User: The target is a YbaK/aminoacyl-tRNA synthetase-associated domain-containing protein from Gammaproteobacteria.

Target sequence: MSLHARNLALLEEHAIAYREVSHEAVLDYPTAHVVRQRFGLRGVESKSLFLRLKDGTYAMLVTLEGARADWSQLKALLGTRPSVASDEELVRLTGCVPQCACPLGHAEDIVLLVDEAIFRHDYLIYSPGPPERTLEVATADLARLLPQLPNRVLHYRSG

Starting minibinder sequence: VNFPEFVFRYPVVRQELLPEARRWAAEVADRARREGKEVRVEVYLQPSLGGGAGPLIVVRVTI

Predicted starting complex, target first:
């Protein structure tokens, strides 16, 4: 099952409504903003960063556009300072496209660090895998989804 | 070119979302029509990819 199909199945299994739009490839925020405007999307743009830990395990930081990673907090939450995983690791371990990391639909051994700031907004915009697709989901629905994931979920607070 | 497509999918158990889905579809369609484009809006049922949630209501705008 593709990453895209896993993302849609995840939402549908949990009775979560979603909007999906098809578009040109989005690999940067200016293009993402064009797509947001074109389709009248209301959500805040997500940012996902794939991290490698020293023990060979991985985490996905899920935060907002424009947020800078707080490496001290990541160290405190994870127990060791992570590094940014390579593009090769991202593709191989998650099926994401470089510069288009997807926040959800990952194997249970990938830890999720989810930015609490996301829940100050009504909707989140994120990629379900393909750079040519965008999802918009209510953050209230995501808040109910996260505790039901098999992944370990840690609460992260950007700035 | 096969875009733009614009889809709101939700499970039948959340059918109270239909008015919101229709309003959003109308907004997308209205914008496209102001640009001189022909637009089709469809509402139909679709099987769930997750298998266990039952059918989805789909509100689809094709430009």
């Amino acid at each position: 099952m593709s990453l895209h199909a896993r993302n849609l199945a995840l939402l549908e299994e949990h009775a979560i409504a979603y909007r999906e739009v098809s578009h040109e490839a989005v690999l940067d925020y200016p293009t993402a903003h064009v797509v947001r405007q074109r389709f009248g999307l209301r959500g805040v743009e997500s940012k996902s960063l794939f991290l490698r830990l020293k023990d060979g395990t991985y985490a996905m930081l899920v935060t907002l556009e424009g947020a800078r990673a707080d490496w001290s907090q990541l160290k405190a939450l994870l127990g060791t300072r992570p590094s940014v995983a390579s593009d090769e690791e991202l593709v191989r371990l998650t099926g994401c496209v470089p510069q288009c990391a997807c926040p959800l639909g990952h194997a249970e051994d990938i830890v999720l660090l989810v930015d609490e700031a996301i829940f100050r907004h009504d909707y989140l915009i994120y990629s379900p895998g393909p750079p040519e697709r965008t999802l918009e989901v209510a953050t209230a629905d995501l808040a109910r989804l996260l505790p039901q994931l098999p992944n370990r979920v840690l609460h992260y607070r950007s700035g | 070119v096969n875009f733009p497509e614009f889809v709101f999918r939700y499970p039948v158990v959340r059918q109270e979302l239909l008015p919101e889905a229709r309003r959003w579809a109308a907004e997308v369609a209205d914008r496209a029509r102001r640009e001189g484009k022909e637009v089709r809006v469809e509402v139909y049922l679709q099987p769930s990819l997750g298998g266990g949630a039952g059918p989805l209501i789909v509100v689809r705008v094709t430009i």

All structures and effects on binding here are computed rather than measured, so they may be mistaken.

What does G50→Y do in a loop of the binder?

Expert: It is computed to be neutral, so the starting design remains the incumbent, the best so far. Glycine only grazes the target helix at A9, E12 and E13. Tyrosine rests against target A5, L8, A9 and E12, but binder L49 loses its packing with A9 and E12, and binder E20 loses its salt bridge to target R19. The gains and losses may cancel.

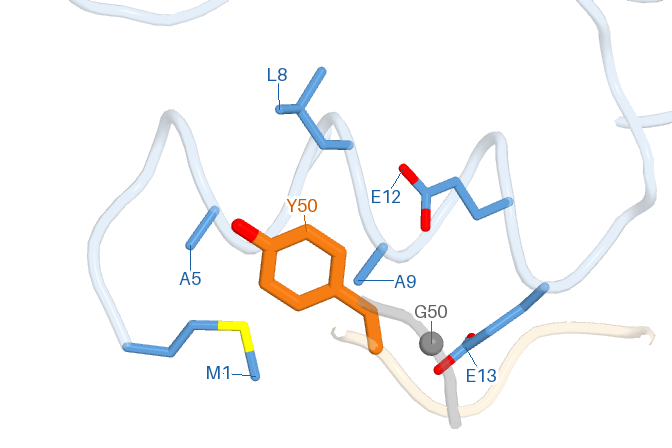
G50→Y near target M1, A5, L8, A9, E12 and E13, with the old side chain gray, the new one orange and target residues blue. The close-ups each come from a single predicted structure, whose polar contacts are dashed; the description keeps to bonds found in a majority of the models.

User: What about E5→D, in the binder's first strand?

Expert: Predicted binding is about the same, and the incumbent stays. Both residues pair with target S22 through backbone hydrogen bonding, which probably makes the length of the acidic side chain unimportant.

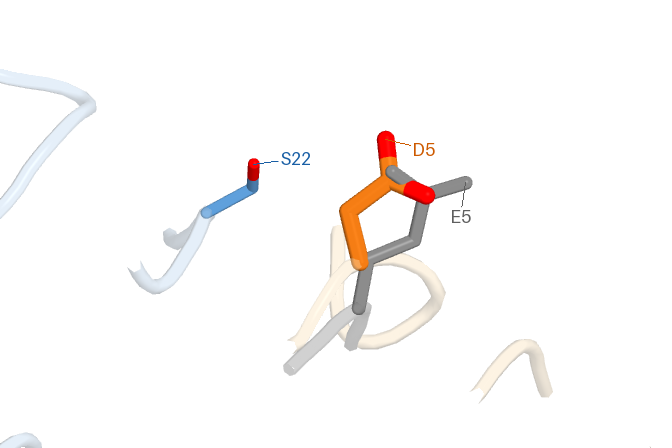
E5→D beside target S22.

User: Further along that strand, how does Y10→I fare?

Expert: This swap is computed to be strongly favorable, and the mutant becomes the incumbent. Isoleucine touches target A17, just as tyrosine does. The gains are nearby: binder P11 now lies against target I16 and A17, and binder R14 hydrogen-bonds to the backbone of target A15. Beta-branched side chains suit strands, so isoleucine may help this stretch settle against the target.

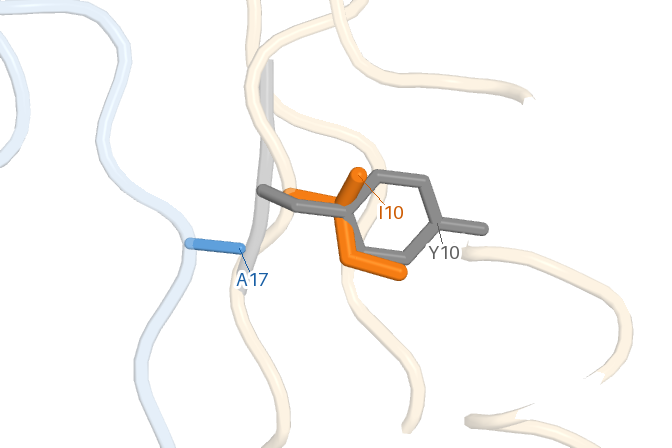
Y10→I beside target A17.

User: And I10→F at the same position?

Expert: The computed effect is unfavorable, so isoleucine stays. Phenylalanine still meets target A17, but binder P11 loses touch with target I16 and A17. Like tyrosine, it seems to seat the neighboring proline less well.

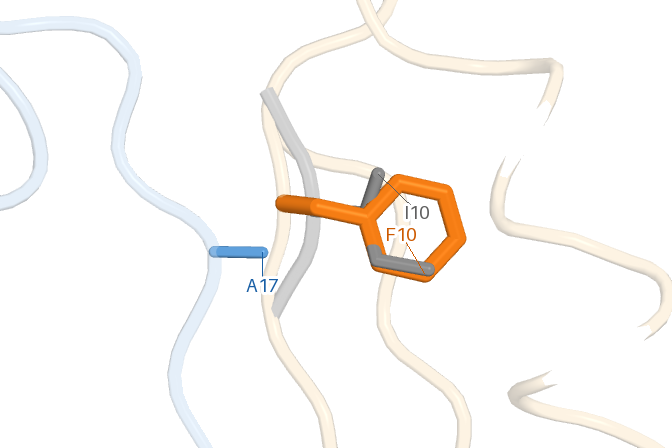
I10→F with target A17.

User: What happens with E20→L in the binder's helix?

Expert: It is computed to be strongly unfavorable and is dropped. In the incumbent, binder E20 hydrogen-bonds to target Y123, which a leucine side chain cannot do. The mutant has no reliable modelled placement, so the need for a polar group here is an inference.

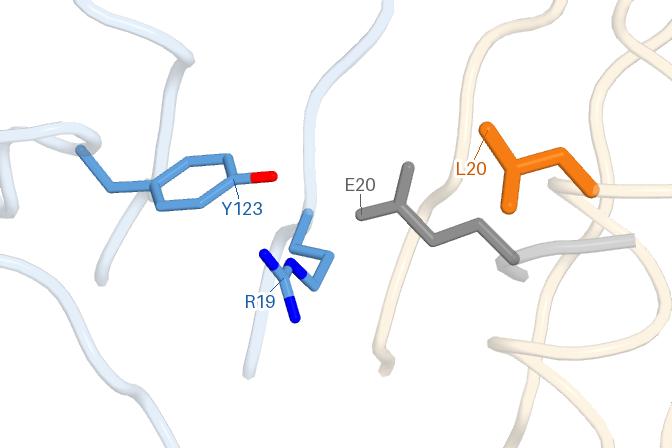
E20→L overlaid on the incumbent's pose, with target R19 and Y123.

User: How about P11→F in the binder's first strand?

Expert: The prediction is strongly unfavorable, and proline is kept. Proline nestles against target A15, I16 and A17, whereas the mutant's position on the target is uncertain. Phenylalanine may lack the compact shape and backbone restraint that suit this spot.

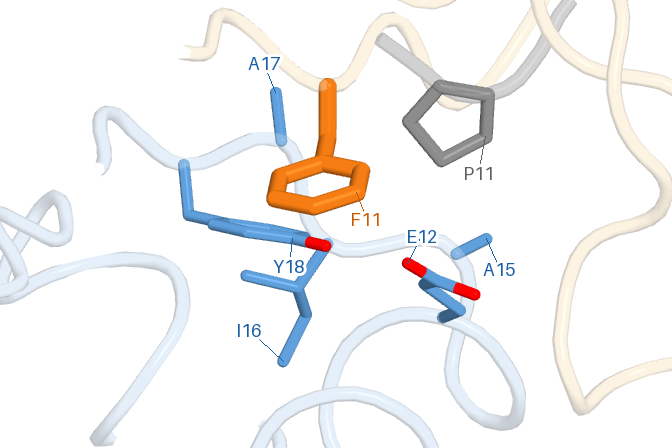
P11→F overlaid on the incumbent's pose, with target E12, A15, I16, A17 and Y18.

User: What does F8→K do in that strand?

Expert: Lysine is computed to be highly unfavorable, so the incumbent stands. It lies against target Y18 and R19 as phenylalanine does, but brings a positive charge close to that of R19. Repulsion is the likely cost.

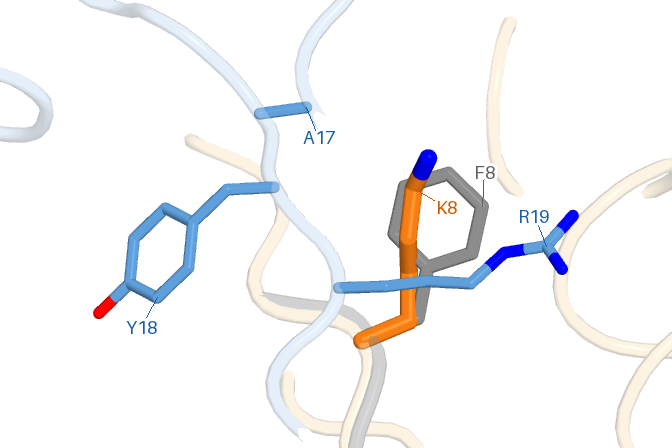
F8→K near target A17, Y18 and R19.

User: And F8→L?

Expert: This one comes out neutral in the prediction and is not carried forward. Leucine keeps the contact with target R19 and gives up Y18, while binder W24 picks up target R42, Y123 and E136. An aromatic ring appears dispensable here, which supports charge as the trouble with lysine.

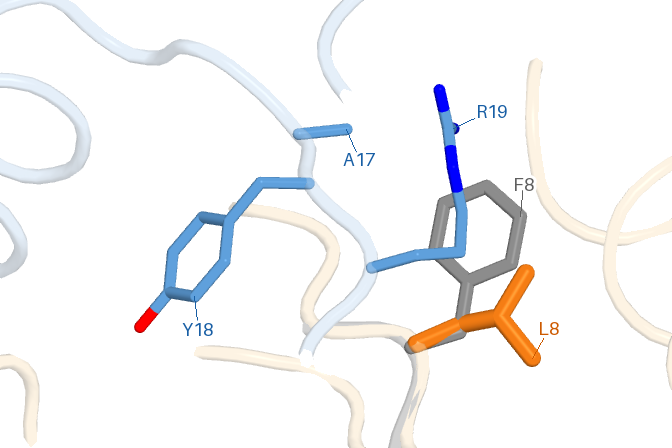
F8→L near target A17, Y18 and R19.

User: In the binder loop facing the target helix, what comes of L49→S?

Expert: Computed binding hardly moves, and leucine stays. Serine gives up the packing against target L8, A9 and E12, but retains the backbone hydrogen bond to E12 and adds one from its hydroxyl. Binder F6 also loses contact with target V21. The new polar bond may offset the lost packing.

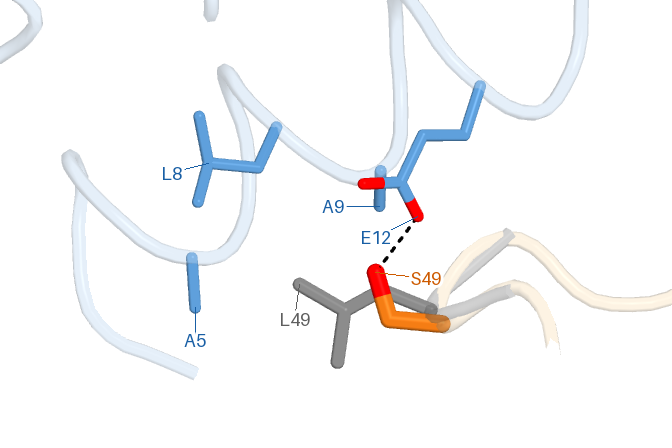
L49→S with target A5, L8, A9 and E12.

User: Back in the first strand, what about P11→V?

Expert: It is computed to be unfavorable by a wide margin and is set aside. In place of proline's contacts with target A15, I16 and A17, valine touches Y18 and pairs with its backbone. The binder shifts: its V7 trades backbone pairing with target E20 for S22, its F6 moves from target V21 to H23, and its F8 leaves target Y18. The strand seems to slip out of register. Proline has no backbone NH to donate, so it may discourage alternative pairings in a way that neither valine nor phenylalanine can.

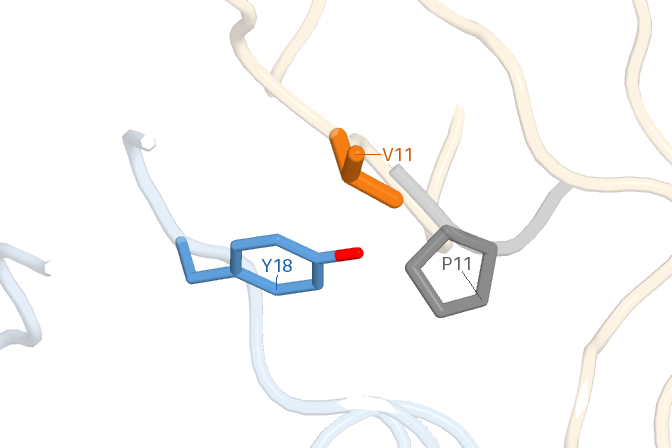
P11→V near target Y18, with the incumbent overlaid on the mutant's pose.

User: How does I10→H compare with the incumbent?

Expert: Histidine is computed to be strongly unfavorable, leaving isoleucine in place. Isoleucine contacts target A17, but the mutant cannot be placed dependably enough to compare contacts. All three ring-bearing residues trail isoleucine here, consistent with a preference for a branched aliphatic side chain.

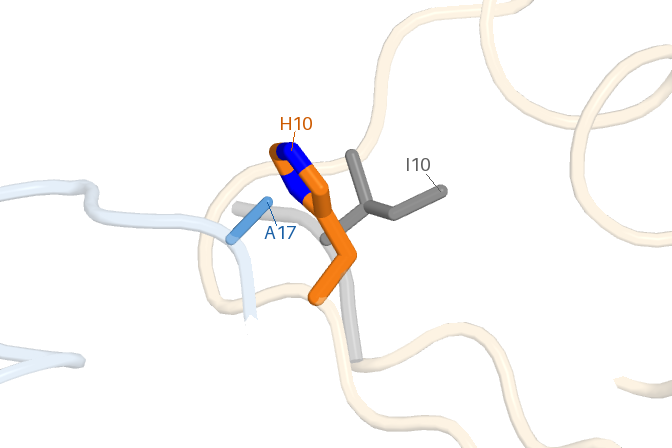
I10→H with target A17.

User: What about R14→P, in the binder loop after that strand?

Expert: The computed result is very unfavorable, and arginine is retained. It hydrogen-bonds to the backbone of target A15 and forms a salt bridge with target D141, despite the like charge of target R144 nearby. No trustworthy pose emerges for the mutant. Proline can supply neither side-chain interaction and may also distort the loop.

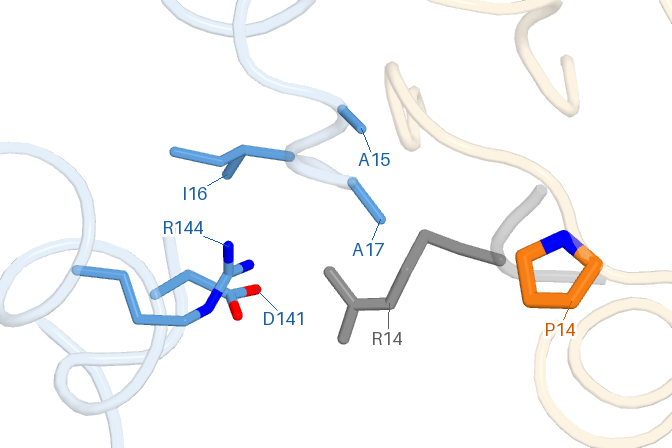
R14→P overlaid on the incumbent's pose, with target A15, I16, A17, D141 and R144.

User: What does the binder loop swap G50→A do?

Expert: It is computed to be favorable, so the incumbent now carries both Y10→I and G50→A. Where glycine only skims target A9, E12 and E13, alanine sits against them. Its methyl group seems to fill a small gap without costing neighboring contacts, as tyrosine's bulk does.

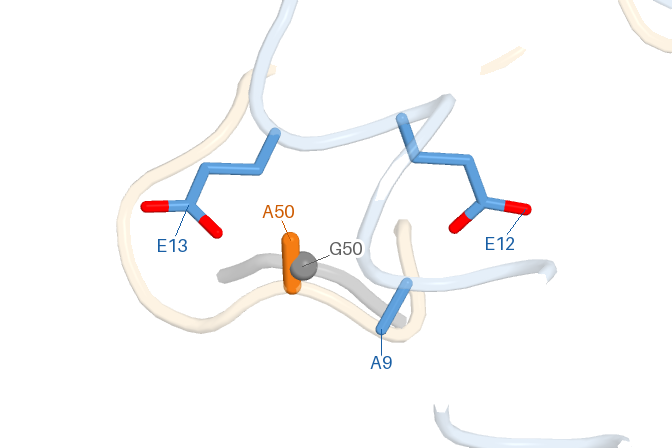
G50→A with target A9, E12 and E13.

User: And R9→L, in the binder's first strand?

Expert: A strongly unfavorable effect is computed, and the swap is discarded. Arginine pairs with the backbone of target Y18, leans on that residue and forms a salt bridge with target E20. Leucine holds no lasting contact. The pose changes too, with binder E5 losing its hydrogen bonds to target S22 and binder F6 leaving target F39. The arginine side chain may help anchor the whole strand.

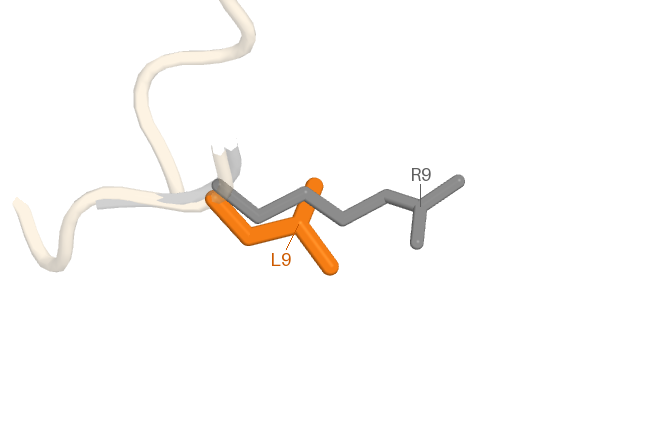
R9→L, with the incumbent overlaid on the mutant's pose.

User: How does L17→P fare in the binder's helix?

Expert: This mutant is computed to be unfavorable, so leucine stays. Proline packs against target A17, which leucine only brushes, and binder F8 and R14 gain packing with target A17 and A15, respectively. These added contacts don't explain the result, though proline may strain the helix.

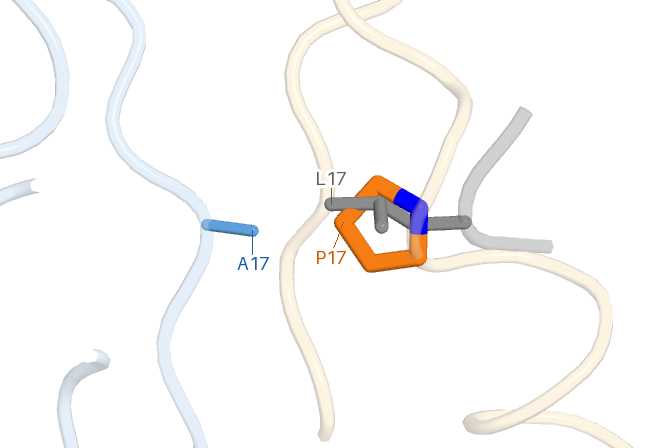
L17→P beside target A17.

User: What about F6→A in the first strand?

Expert: The swap is computed to be favorable and joins the incumbent. Phenylalanine touches target R19, V21 and F39, and alanine keeps only F39. However, binder W24 now reaches target V21 and L41, so the smaller side chain may make room for the tryptophan to settle onto this hydrophobic patch.

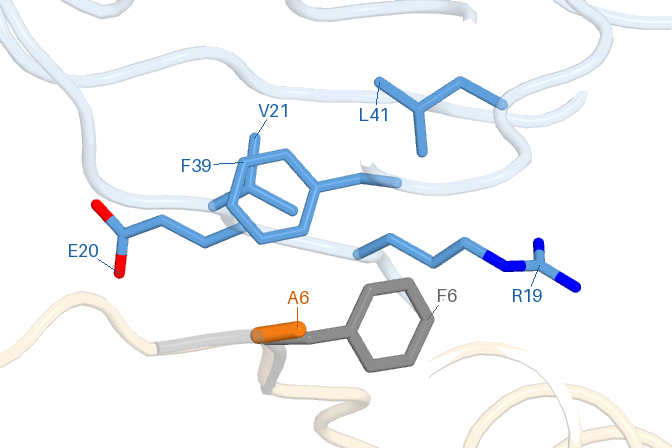
F6→A among target R19, E20, V21, F39 and L41.

User: Along the same strand, what does F8→Y change?

Expert: Predicted binding is essentially unchanged, and phenylalanine remains. Either ring rests on target Y18 and R19. The hydroxyl adds no evident interaction, and binder W24 loses its contact with target L41.

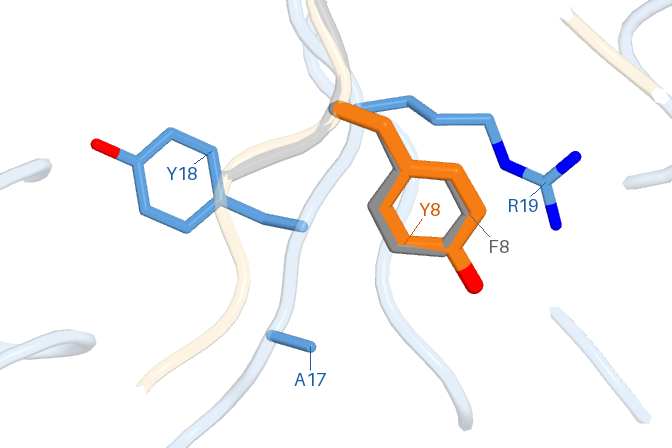
F8→Y near target A17, Y18 and R19.

User: And R31→L in the binder's helix?

Expert: It is computed to be neutral, so the incumbent holds. Arginine hydrogen-bonds to the backbone of target Q37 and R38, while leucine makes only glancing contact with those residues and G40. The bonds may be worth little because water can replace them.

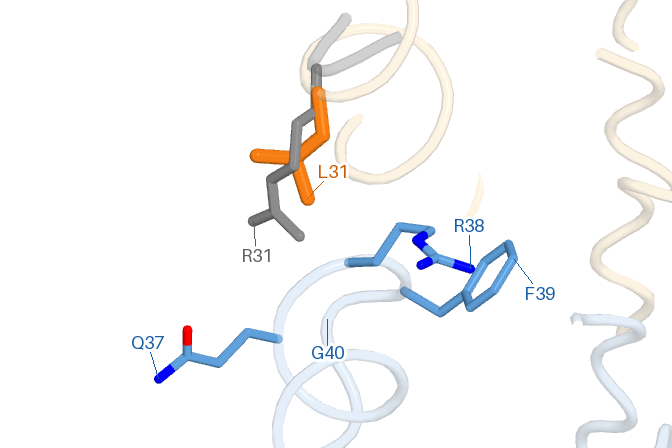
R31→L near target Q37, R38, F39 and G40.

User: Which design ranks highest overall?

Expert: The incumbent carrying F6→A, Y10→I and G50→A. It is computed to be far more favorable than the start, and its interface is modelled with confidence.

Its sequence: VNFPEAVFRIPVVRQELLPEARRWAAEVADRARREGKEVRVEVYLQPSLAGGAGPLIVVRVTI

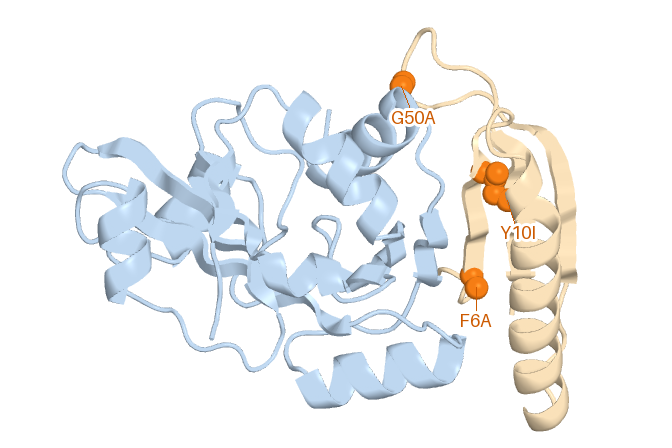
The whole complex, with the target pale blue, the binder pale orange and the side chains that differ from the start as orange spheres.

User: What does this target want from a binder?

Expert: The predictions favor a strand whose positions 5, 7 and 9 pair with the backbone of target S22, E20 and Y18. Along that binder strand, they favor a small residue at 6, arginine at 9 to meet target E20, isoleucine at 10, and proline at 11 against target A15 through A17. Position 5 accepts either acid, and position 8 accepts phenylalanine, leucine or tyrosine.

Around the strand, they favor binder R14 reaching target D141, binder E20 facing target R19 and R42, and alanine at binder position 50 against the target helix. Binder W24 covers target R19, V21 and L41, though no swap tests it directly. Binder positions 31 and 49 each tolerate the one replacement tried.

The predictions argue against lysine at binder position 8, rings at 10, replacing P11, leucine at 9 or 20, and proline at 14 or 17. Extra contacts alone do not reliably improve computed binding, so a side chain is best judged by its effect on its neighbors as well.